The target is a YlxR domain-containing protein from Micrococcales.

Target sequence: MSEAAPAGPVRMCVGCRGRDARSTLLRVVVIAREGSPSLVIDRARCLPGRGAWVHARVECVDLAVRRKAFGRALRATIGLDPAEVREQIVKLAVQEQLDTGAEGVGR

Starting nanobody, numbered sequentially along the chain: QVQLQESGGGLVQAGGSLRLSCAASGSGFIITLAGWYRQAPGKQRELVAVIADSYGKYADSVKGRFTISRDNAKNTVYLQMDSLRPEDTAVYYCNAGGIGSGGEDYWGQGTQVTVSS

Co-folded model of the target and the binder:
């Protein structure tokens, strides 16, 4: 009751299934690379097609991979390799912790 | 009930080394992101190093001297501290989150590191 509603549109993270402001989530899409589907992060939110949304947190991408949630959300008929997206999310989560912690504030 | 237990602190002369350990306990909890923080008297707690998988990053003040690592089989995170300086004197805290945490991070109780000149 005392918590403010999120500003702007809300989406569900395919990893933890929690709802959050779209601005705090990463959009993940399938694109064609040399005729083969590739899973990529759409940072600019400009790529066409169906998107899946995930927090930039390691636990969320790990849950999504474990549950095969990207393939399901994106209607993939061929296995999608999540490794590159996972690696990027790991790096983003580490850098965010570093940036926040370097200001002398714990969580 | 997740608990993080730090160990490996102590008194060491400048130029020396210490290895800190942070062991996580609790059914179903698996570390995915962990960090070491430190707090010197009269100062705010600051990040020292952070790791996920084998990807680690460091505060500028410790780059080249400290190494963060993890052992997934033991659900444990380490901080190897080499070329220690008196300004590294602090209480060192482990912070970790992961699968089974419900989005929560946990803190250890801290271990004292004292570097004498």
């Amino acid at each position: 009751m005392s918590e403010a509603a999120p500003a702007g549109p809300v989406r569900m993270c395919v990893g933890c299934r929690g709802r959050d402001a779209r601005s705090t989530l990463l959009r993940v899409v399938v694109i064609a690379r040399e005729g083969s589907p590739s899973l990529v992060i759409d940072r600019a939110r400009c790529l066409p097609g169906r998107g899946a949304w995930v927090h930039a947190r390691v636990e969320c991408v790990d849950l999504a991979v474990r549950r095969k949630a990207f393939g399901r959300a994106l209607r993939a008929t061929i296995g999608l390799d999540p490794a590159e997206v996972r690696e990027q999310i790991v790096k983003l989560a580490v850098q965010e912790q570093l940036d926040t912690g370097a200001e002398g504030v714990g969580r | 009930q997740v608990q993080l237990q730090e160990s490996g602190g102590g008194l060491v002369q400048a130029g020396g080394s210490l290895r800190l350990s942070c062991a996580a306990s609790g059914s179903g909890f698996i570390i995915t992101l962990a960090g070491w923080y430190r707090q010197a008297p009269g100062k705010q707690r600051e990040l020292v190093a952070v790791i996920a998988d084998s990807y680690g990053k460091y505060a500028d003040s410790v780059k080249g001297r400290f190494t963060i690592s993890r052992d997934n089989a033991k659900n444990t995170v380490y901080l190897q501290m080499d070329s220690l300086r008196p300004e590294d004197t602090a209480v060192y805290y482990c912070n970790a989150g992961g699968i089974g945490s419900g989005g929560e991070d946990y803190w250890g109780q801290g271990t004292q590191v004292t570097v004498s000149s």

All structures and binding changes described here are computational predictions, not experimental observations.

## Variant 1

Problem: Binder N95, in CDR3, has no stable contact with the target. What does N95->E do?

Solution: Predicted binding is reduced, although E95 gains a hydrogen bond to target Q97. Partly burying a charge may cost more than that bond returns. The starting design remains the parent, the best design so far.

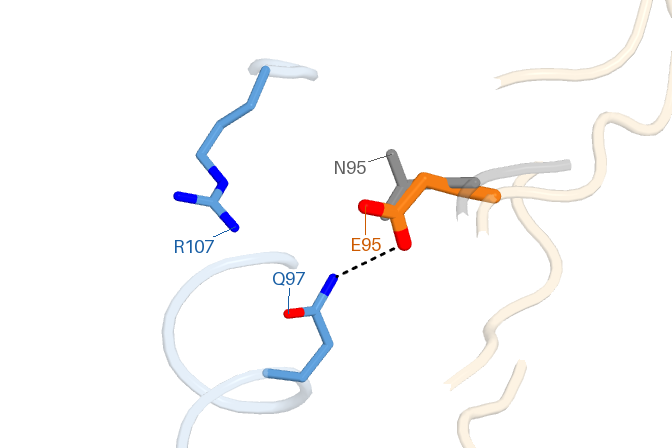
N95->E near target Q97 and R107, with the old side chain gray, the new one orange and target residues blue. The close-ups each come from a single predicted structure, whose polar contacts are dashed; only those that persist from model to model count as bonds in the text.

## Variant 2

Problem: In CDR1, T32 rests against target V58, while D53 in CDR2 forms a salt bridge with target R86. How does T32->V + D53->W fare?

Solution: The pair is computed to be strongly unfavorable, leaving no reliable binding pose. Losing the salt bridge is a plausible cause, but the two effects cannot be separated.

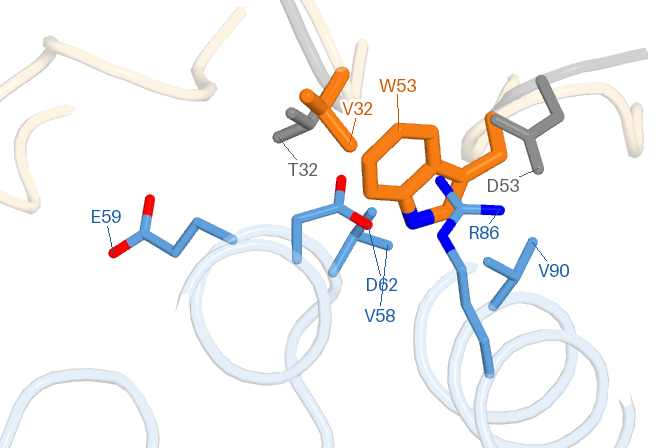
T32->V + D53->W overlaid on the parent's pose, near target V58, E59 and R86.

## Variant 3

Problem: A52 in CDR2 just grazes target V58, V90 and V94. What follows from A52->G?

Solution: Predicted binding is greatly reduced, and the binder's placement becomes uncertain. The alanine methyl may fit a small hydrophobic space or help hold the loop's shape.

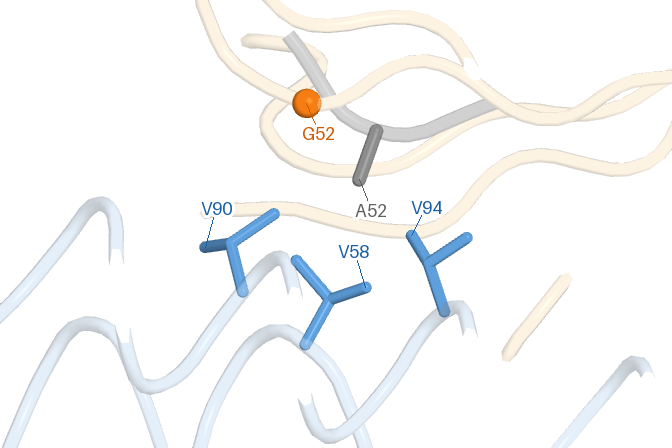
A52->G beside target V58, V90 and V94.

## Variant 4

Problem: What if A52->E lengthens the binder side chain beside those same target valines?

Solution: This is computed to be very unfavorable. No dependable complex emerges, possibly because a carboxylate suits a cramped, nonpolar site poorly.

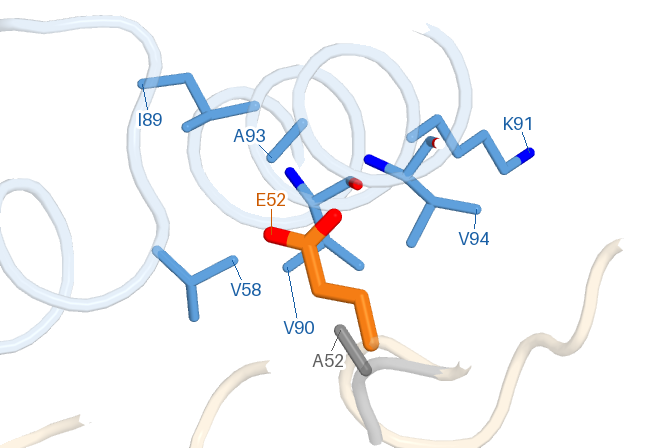
A52->E overlaid on the parent's pose, near target V58, V90 and V94.

## Variant 5

Problem: S101 in CDR3 lightly brushes target E59. How does S101->K compare?

Solution: Predicted binding is essentially unchanged, so the parent stays. Despite the opposite charge nearby, lysine finds no lasting contact and probably remains in solvent.

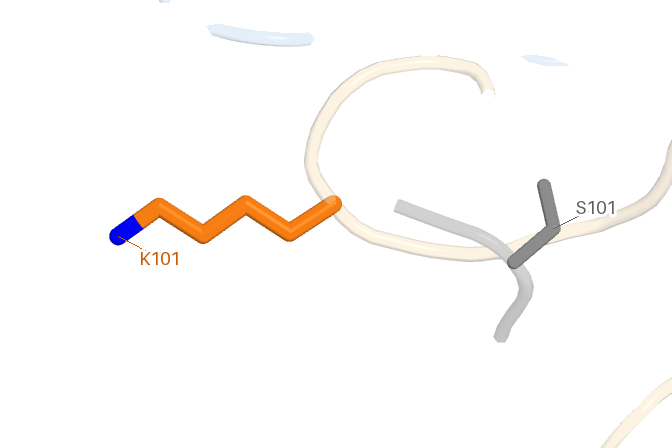
S101->K, with the parent overlaid on the new pose.

## Variant 6

Problem: L33 in CDR1 meets target V94, and I99 in CDR3 meets target R66. What comes of L33->A + I99->V?

Solution: Predicted binding is sharply reduced, with no trustworthy pose. Shortening these hydrophobic side chains probably loosens packing, though either replacement could be responsible.

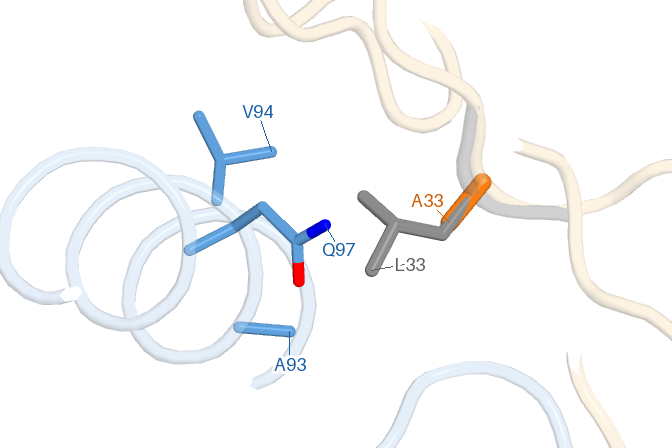
L33->A overlaid on the parent's pose, near target A93, V94 and Q97.

## Variant 7

Problem: Y55 in CDR2 lies along a target helix at V90, K91 and V94. What does Y55->R do?

Solution: The replacement is computed to be highly unfavorable, and the pose is unresolved. Arginine may cover the valines poorly while bringing positive charge near target K91.

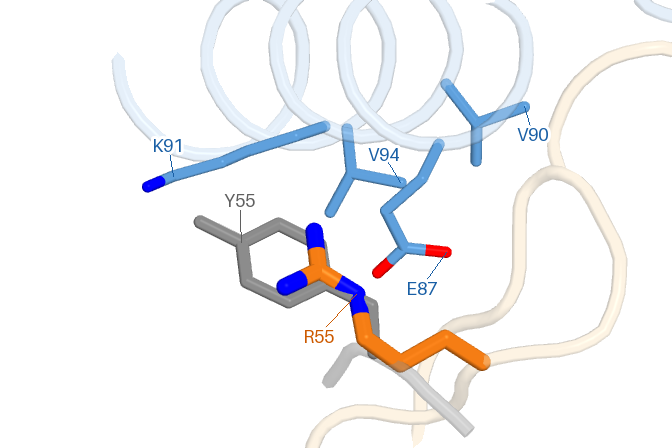
Y55->R near target E87, V90, K91 and V94.

## Variant 8

Problem: V50 in CDR2 sits against target Q97 and L98. What is the effect of V50->L?

Solution: Predicted binding is much reduced, and the binder cannot be placed reliably. Leucine is also hydrophobic, so its extra length or different branching is the likely difficulty.

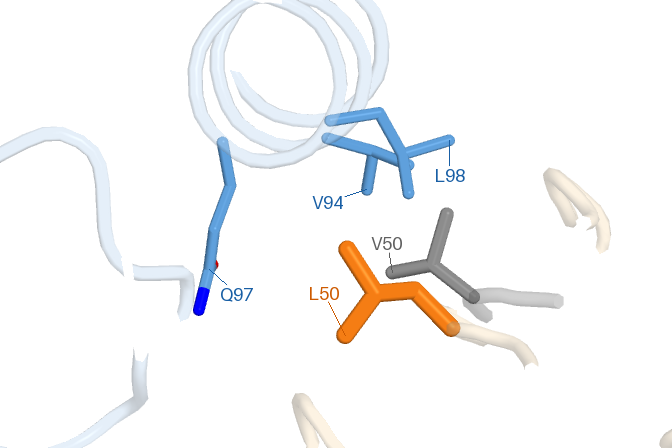
V50->L beside target V94, Q97 and L98.

## Variant 9

Problem: Binder A52 only skims target V58, V90 and V94. How does A52->F fare?

Solution: It is computed to be strongly unfavorable and yields no convincing pose. The surroundings are hydrophobic, but probably offer no room for a ring.

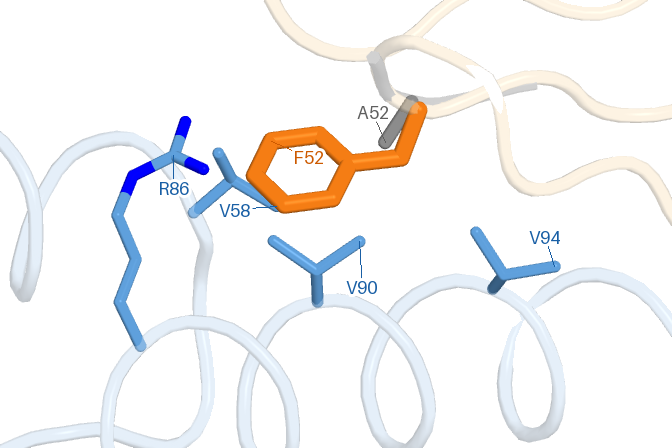
A52->F overlaid on the parent's pose, near target V58, R86, V90 and V94.

## Variant 10

Problem: Y55->W changes the binder's aromatic ring over target V90, K91 and V94. What happens?

Solution: Predicted binding is greatly reduced, with the complex poorly defined. Together with the arginine result, this suggests that the site depends on tyrosine's particular shape.

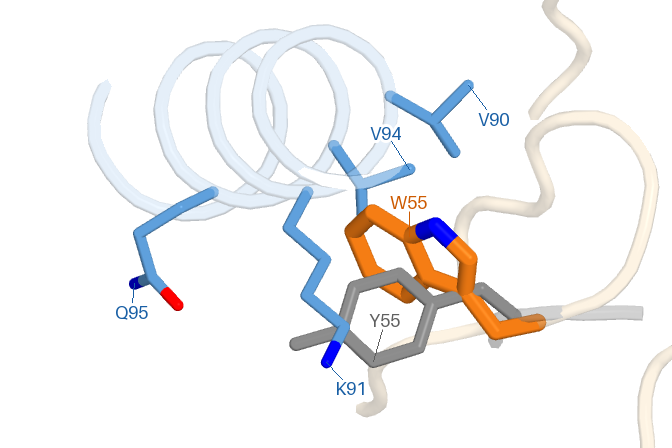
Y55->W overlaid on the parent's pose, near target V90, K91, V94 and Q95.

## Variant 11

Problem: D105 in CDR3 leans on the target's terminal R107 and forms a salt bridge with it. What does D105->S do?

Solution: Predicted binding is improved, and this variant becomes the parent. S105 contacts target V105 and hydrogen-bonds to its backbone, while binder Y37 gains packing with target G104. A small, neutral side chain may let the target's tail settle closer, outweighing the lost salt bridge.

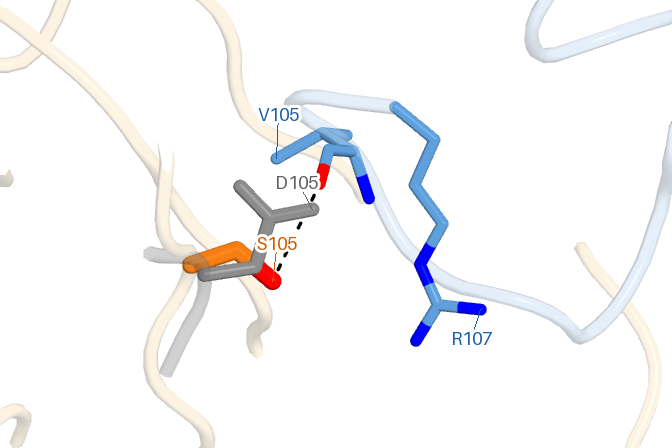
D105->S beside target V105 and R107.

## Variant 12

Problem: Binder A52 still makes glancing contact with target V58, V90 and V94. What about A52->P?

Solution: Proline is computed to be very unfavorable, leaving the pose uncertain. It may distort CDR2, where alanine appears to suit both the backbone and the available space.

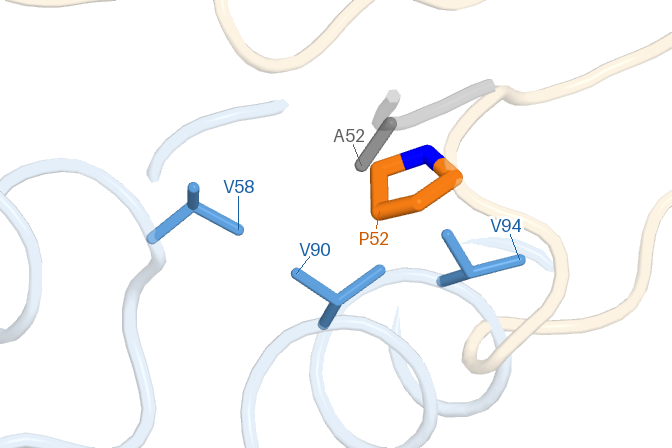
A52->P overlaid on the parent's pose, near target V58, V90 and V94.

## Variant 13

Problem: In this parent, binder L33 nestles among target A93, V94, Q97 and V105. How does L33->F compare?

Solution: Predicted binding is severely reduced, and no credible pose remains. A rigid ring probably crowds a space that leucine already fills.

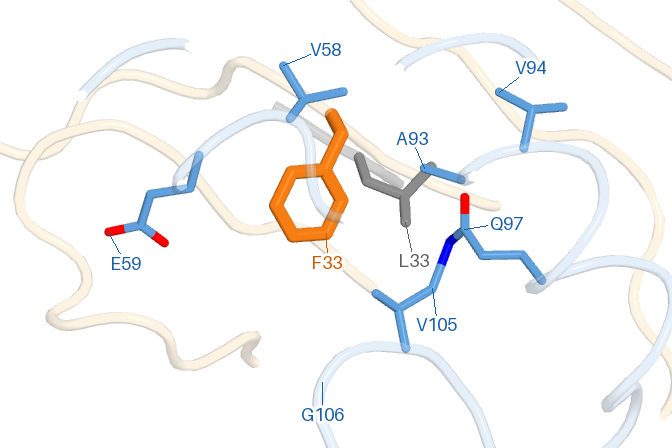
L33->F near target A93, V94, Q97 and V105.

## Variant 14

Problem: Binder N95 now touches target G104 and hydrogen-bonds to the backbone of target V105. What follows from N95->S?

Solution: Predicted binding is about unchanged, and the parent keeps N95. Serine loses the packing but preserves the hydrogen bond, suggesting that a neutral polar group suffices.

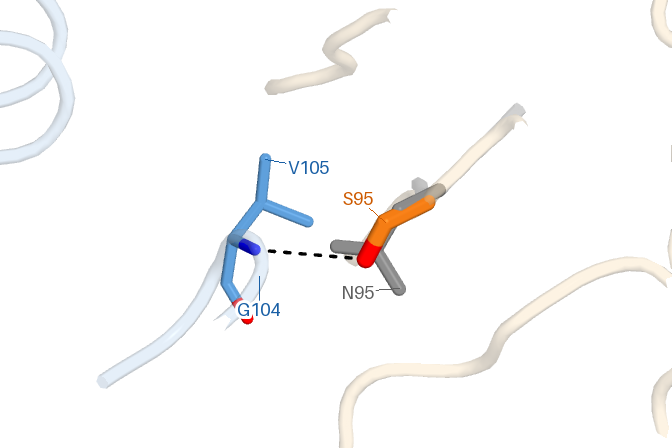
N95->S beside target G104 and V105.

## Variant 15

Problem: G35 in CDR1 has no consistent target partner. What does G35->R do?

Solution: The replacement is computed to be unfavorable. R35 packs against and hydrogen-bonds to target Q97, and binder I99 gains contact with target R66. However, binder L33 loses target V94, and binder Y37 loses both its bond to target Q97 and its packing with G104. Arginine seems to displace more useful contacts than it adds.

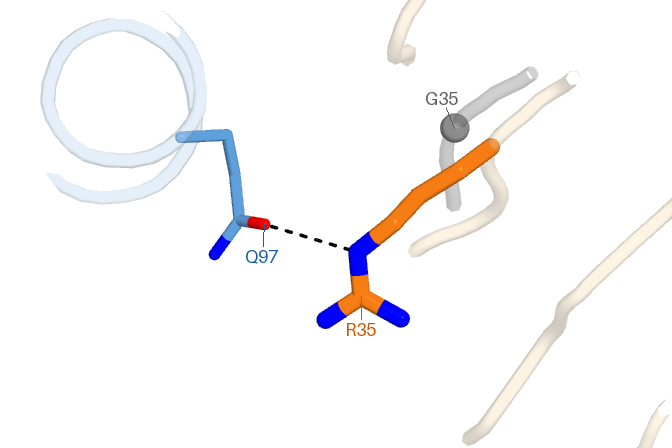
G35->R beside target Q97.

## Variant 16

Problem: S54 in CDR2 makes no persistent target contact. What is the effect of S54->D?

Solution: Predicted binding is effectively unchanged, and the parent stays. Aspartate also finds no steady partner, so this position probably faces solvent.

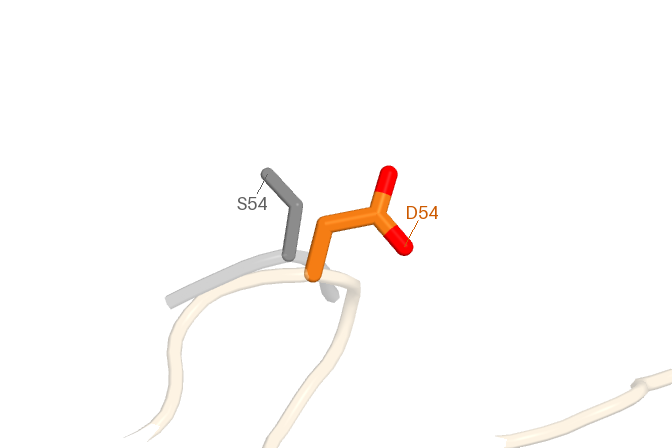
Close-up of S54->D on the binder.

## Variant 17

Problem: G97 in CDR3 scarcely reaches target V105. How does G97->R fare?

Solution: It is computed to be favorable and joins D105->S in the parent. R97 lies against target E59 and forms a salt bridge with it. That pairing apparently outweighs the like charge of nearby target R57 and the loss of contacts from binder Y37 and R45 to target A102.

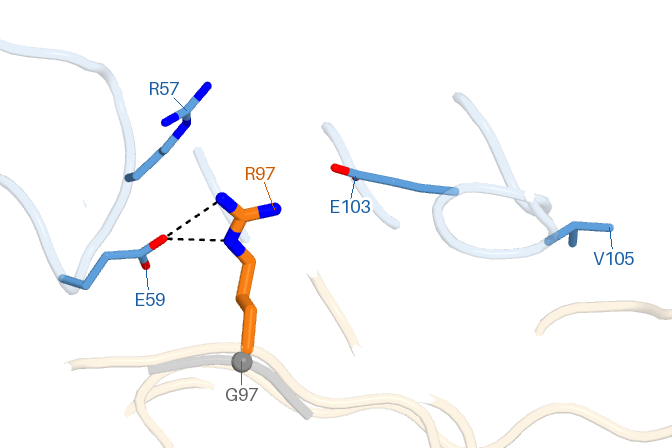
G97->R near target R57, E59, E103 and V105.

## Variant 18

Problem: Binder A52 grazes target V58, V90 and V94, and G103 in CDR3 brushes target R57. What comes of A52->G + G103->L?

Solution: Predicted binding is greatly reduced, without a dependable pose. Given Variant 3, A52->G could explain this by itself, and the effect of G103->L remains unknown.

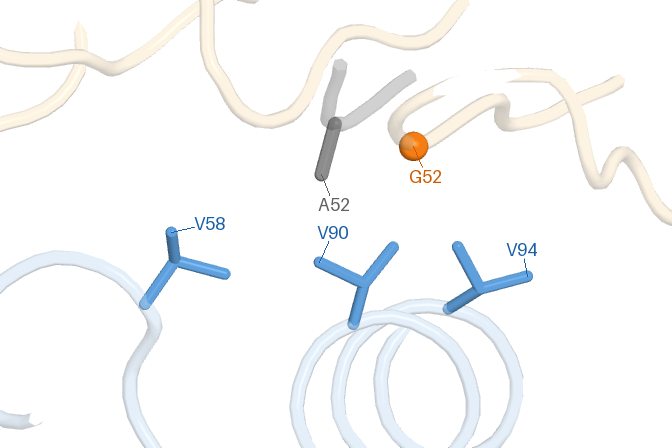
A52->G near target V58, V90 and V94.

## Variant 19

Problem: Binder T32 now contacts target V58 and E59 and hydrogen-bonds to E59, which binder S101 only skims. What does T32->S + S101->G do?

Solution: Predicted binding is improved, and both replacements are kept. S32 retains the packing without the hydrogen bond, and G101 has no stable contact. These contacts do not explain the gain, and neither replacement can be credited alone.

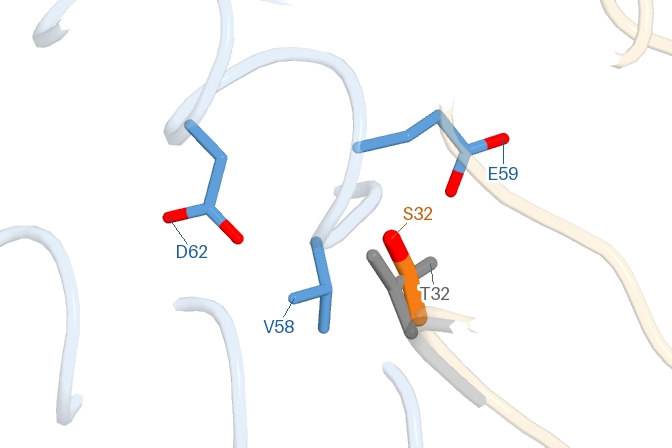
T32->S beside target V58, E59 and D62.

## The final design

The best design carries T32->S + G97->R + S101->G + D105->S. Its predicted binding is greatly improved over the start, and its interface is modelled with confidence.

Final sequence: QVQLQESGGGLVQAGGSLRLSCAASGSGFIISLAGWYRQAPGKQRELVAVIADSYGKYADSVKGRFTISRDNAKNTVYLQMDSLRPEDTAVYYCNARGIGGGGESYWGQGTQVTVSS

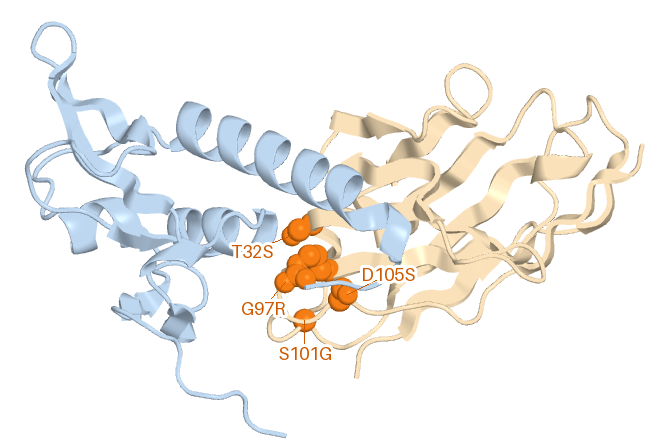
The final complex, with the target pale blue, the binder pale orange and side chains that differ from the start as orange spheres.

## What this target wants

The predictions favor a closely fitted, largely hydrophobic surface against the target helix running through V90, V94 and L98. Binder L33, L47, V50 and Y55 supply it, helped by K57, with the small A52 alongside. Polar contacts complete the fit: binder Y37 hydrogen-bonds to target Q97, binder D53 pairs with target R86, and the backbone of binder L47 bonds to that of target G101.

Around this core, they favor arginine at binder position 97 to pair with target E59, a small neutral polar residue at binder position 105, and binder S32 and G101 taken together. Binder position 95 accepts asparagine or serine, and position 54 tolerates aspartate.

They argue against enlarging binder L33 or V50, exchanging Y55 for arginine or tryptophan, or replacing A52. They also disfavor glutamate at binder position 95 and arginine at 35, even though each makes a new hydrogen bond to target Q97.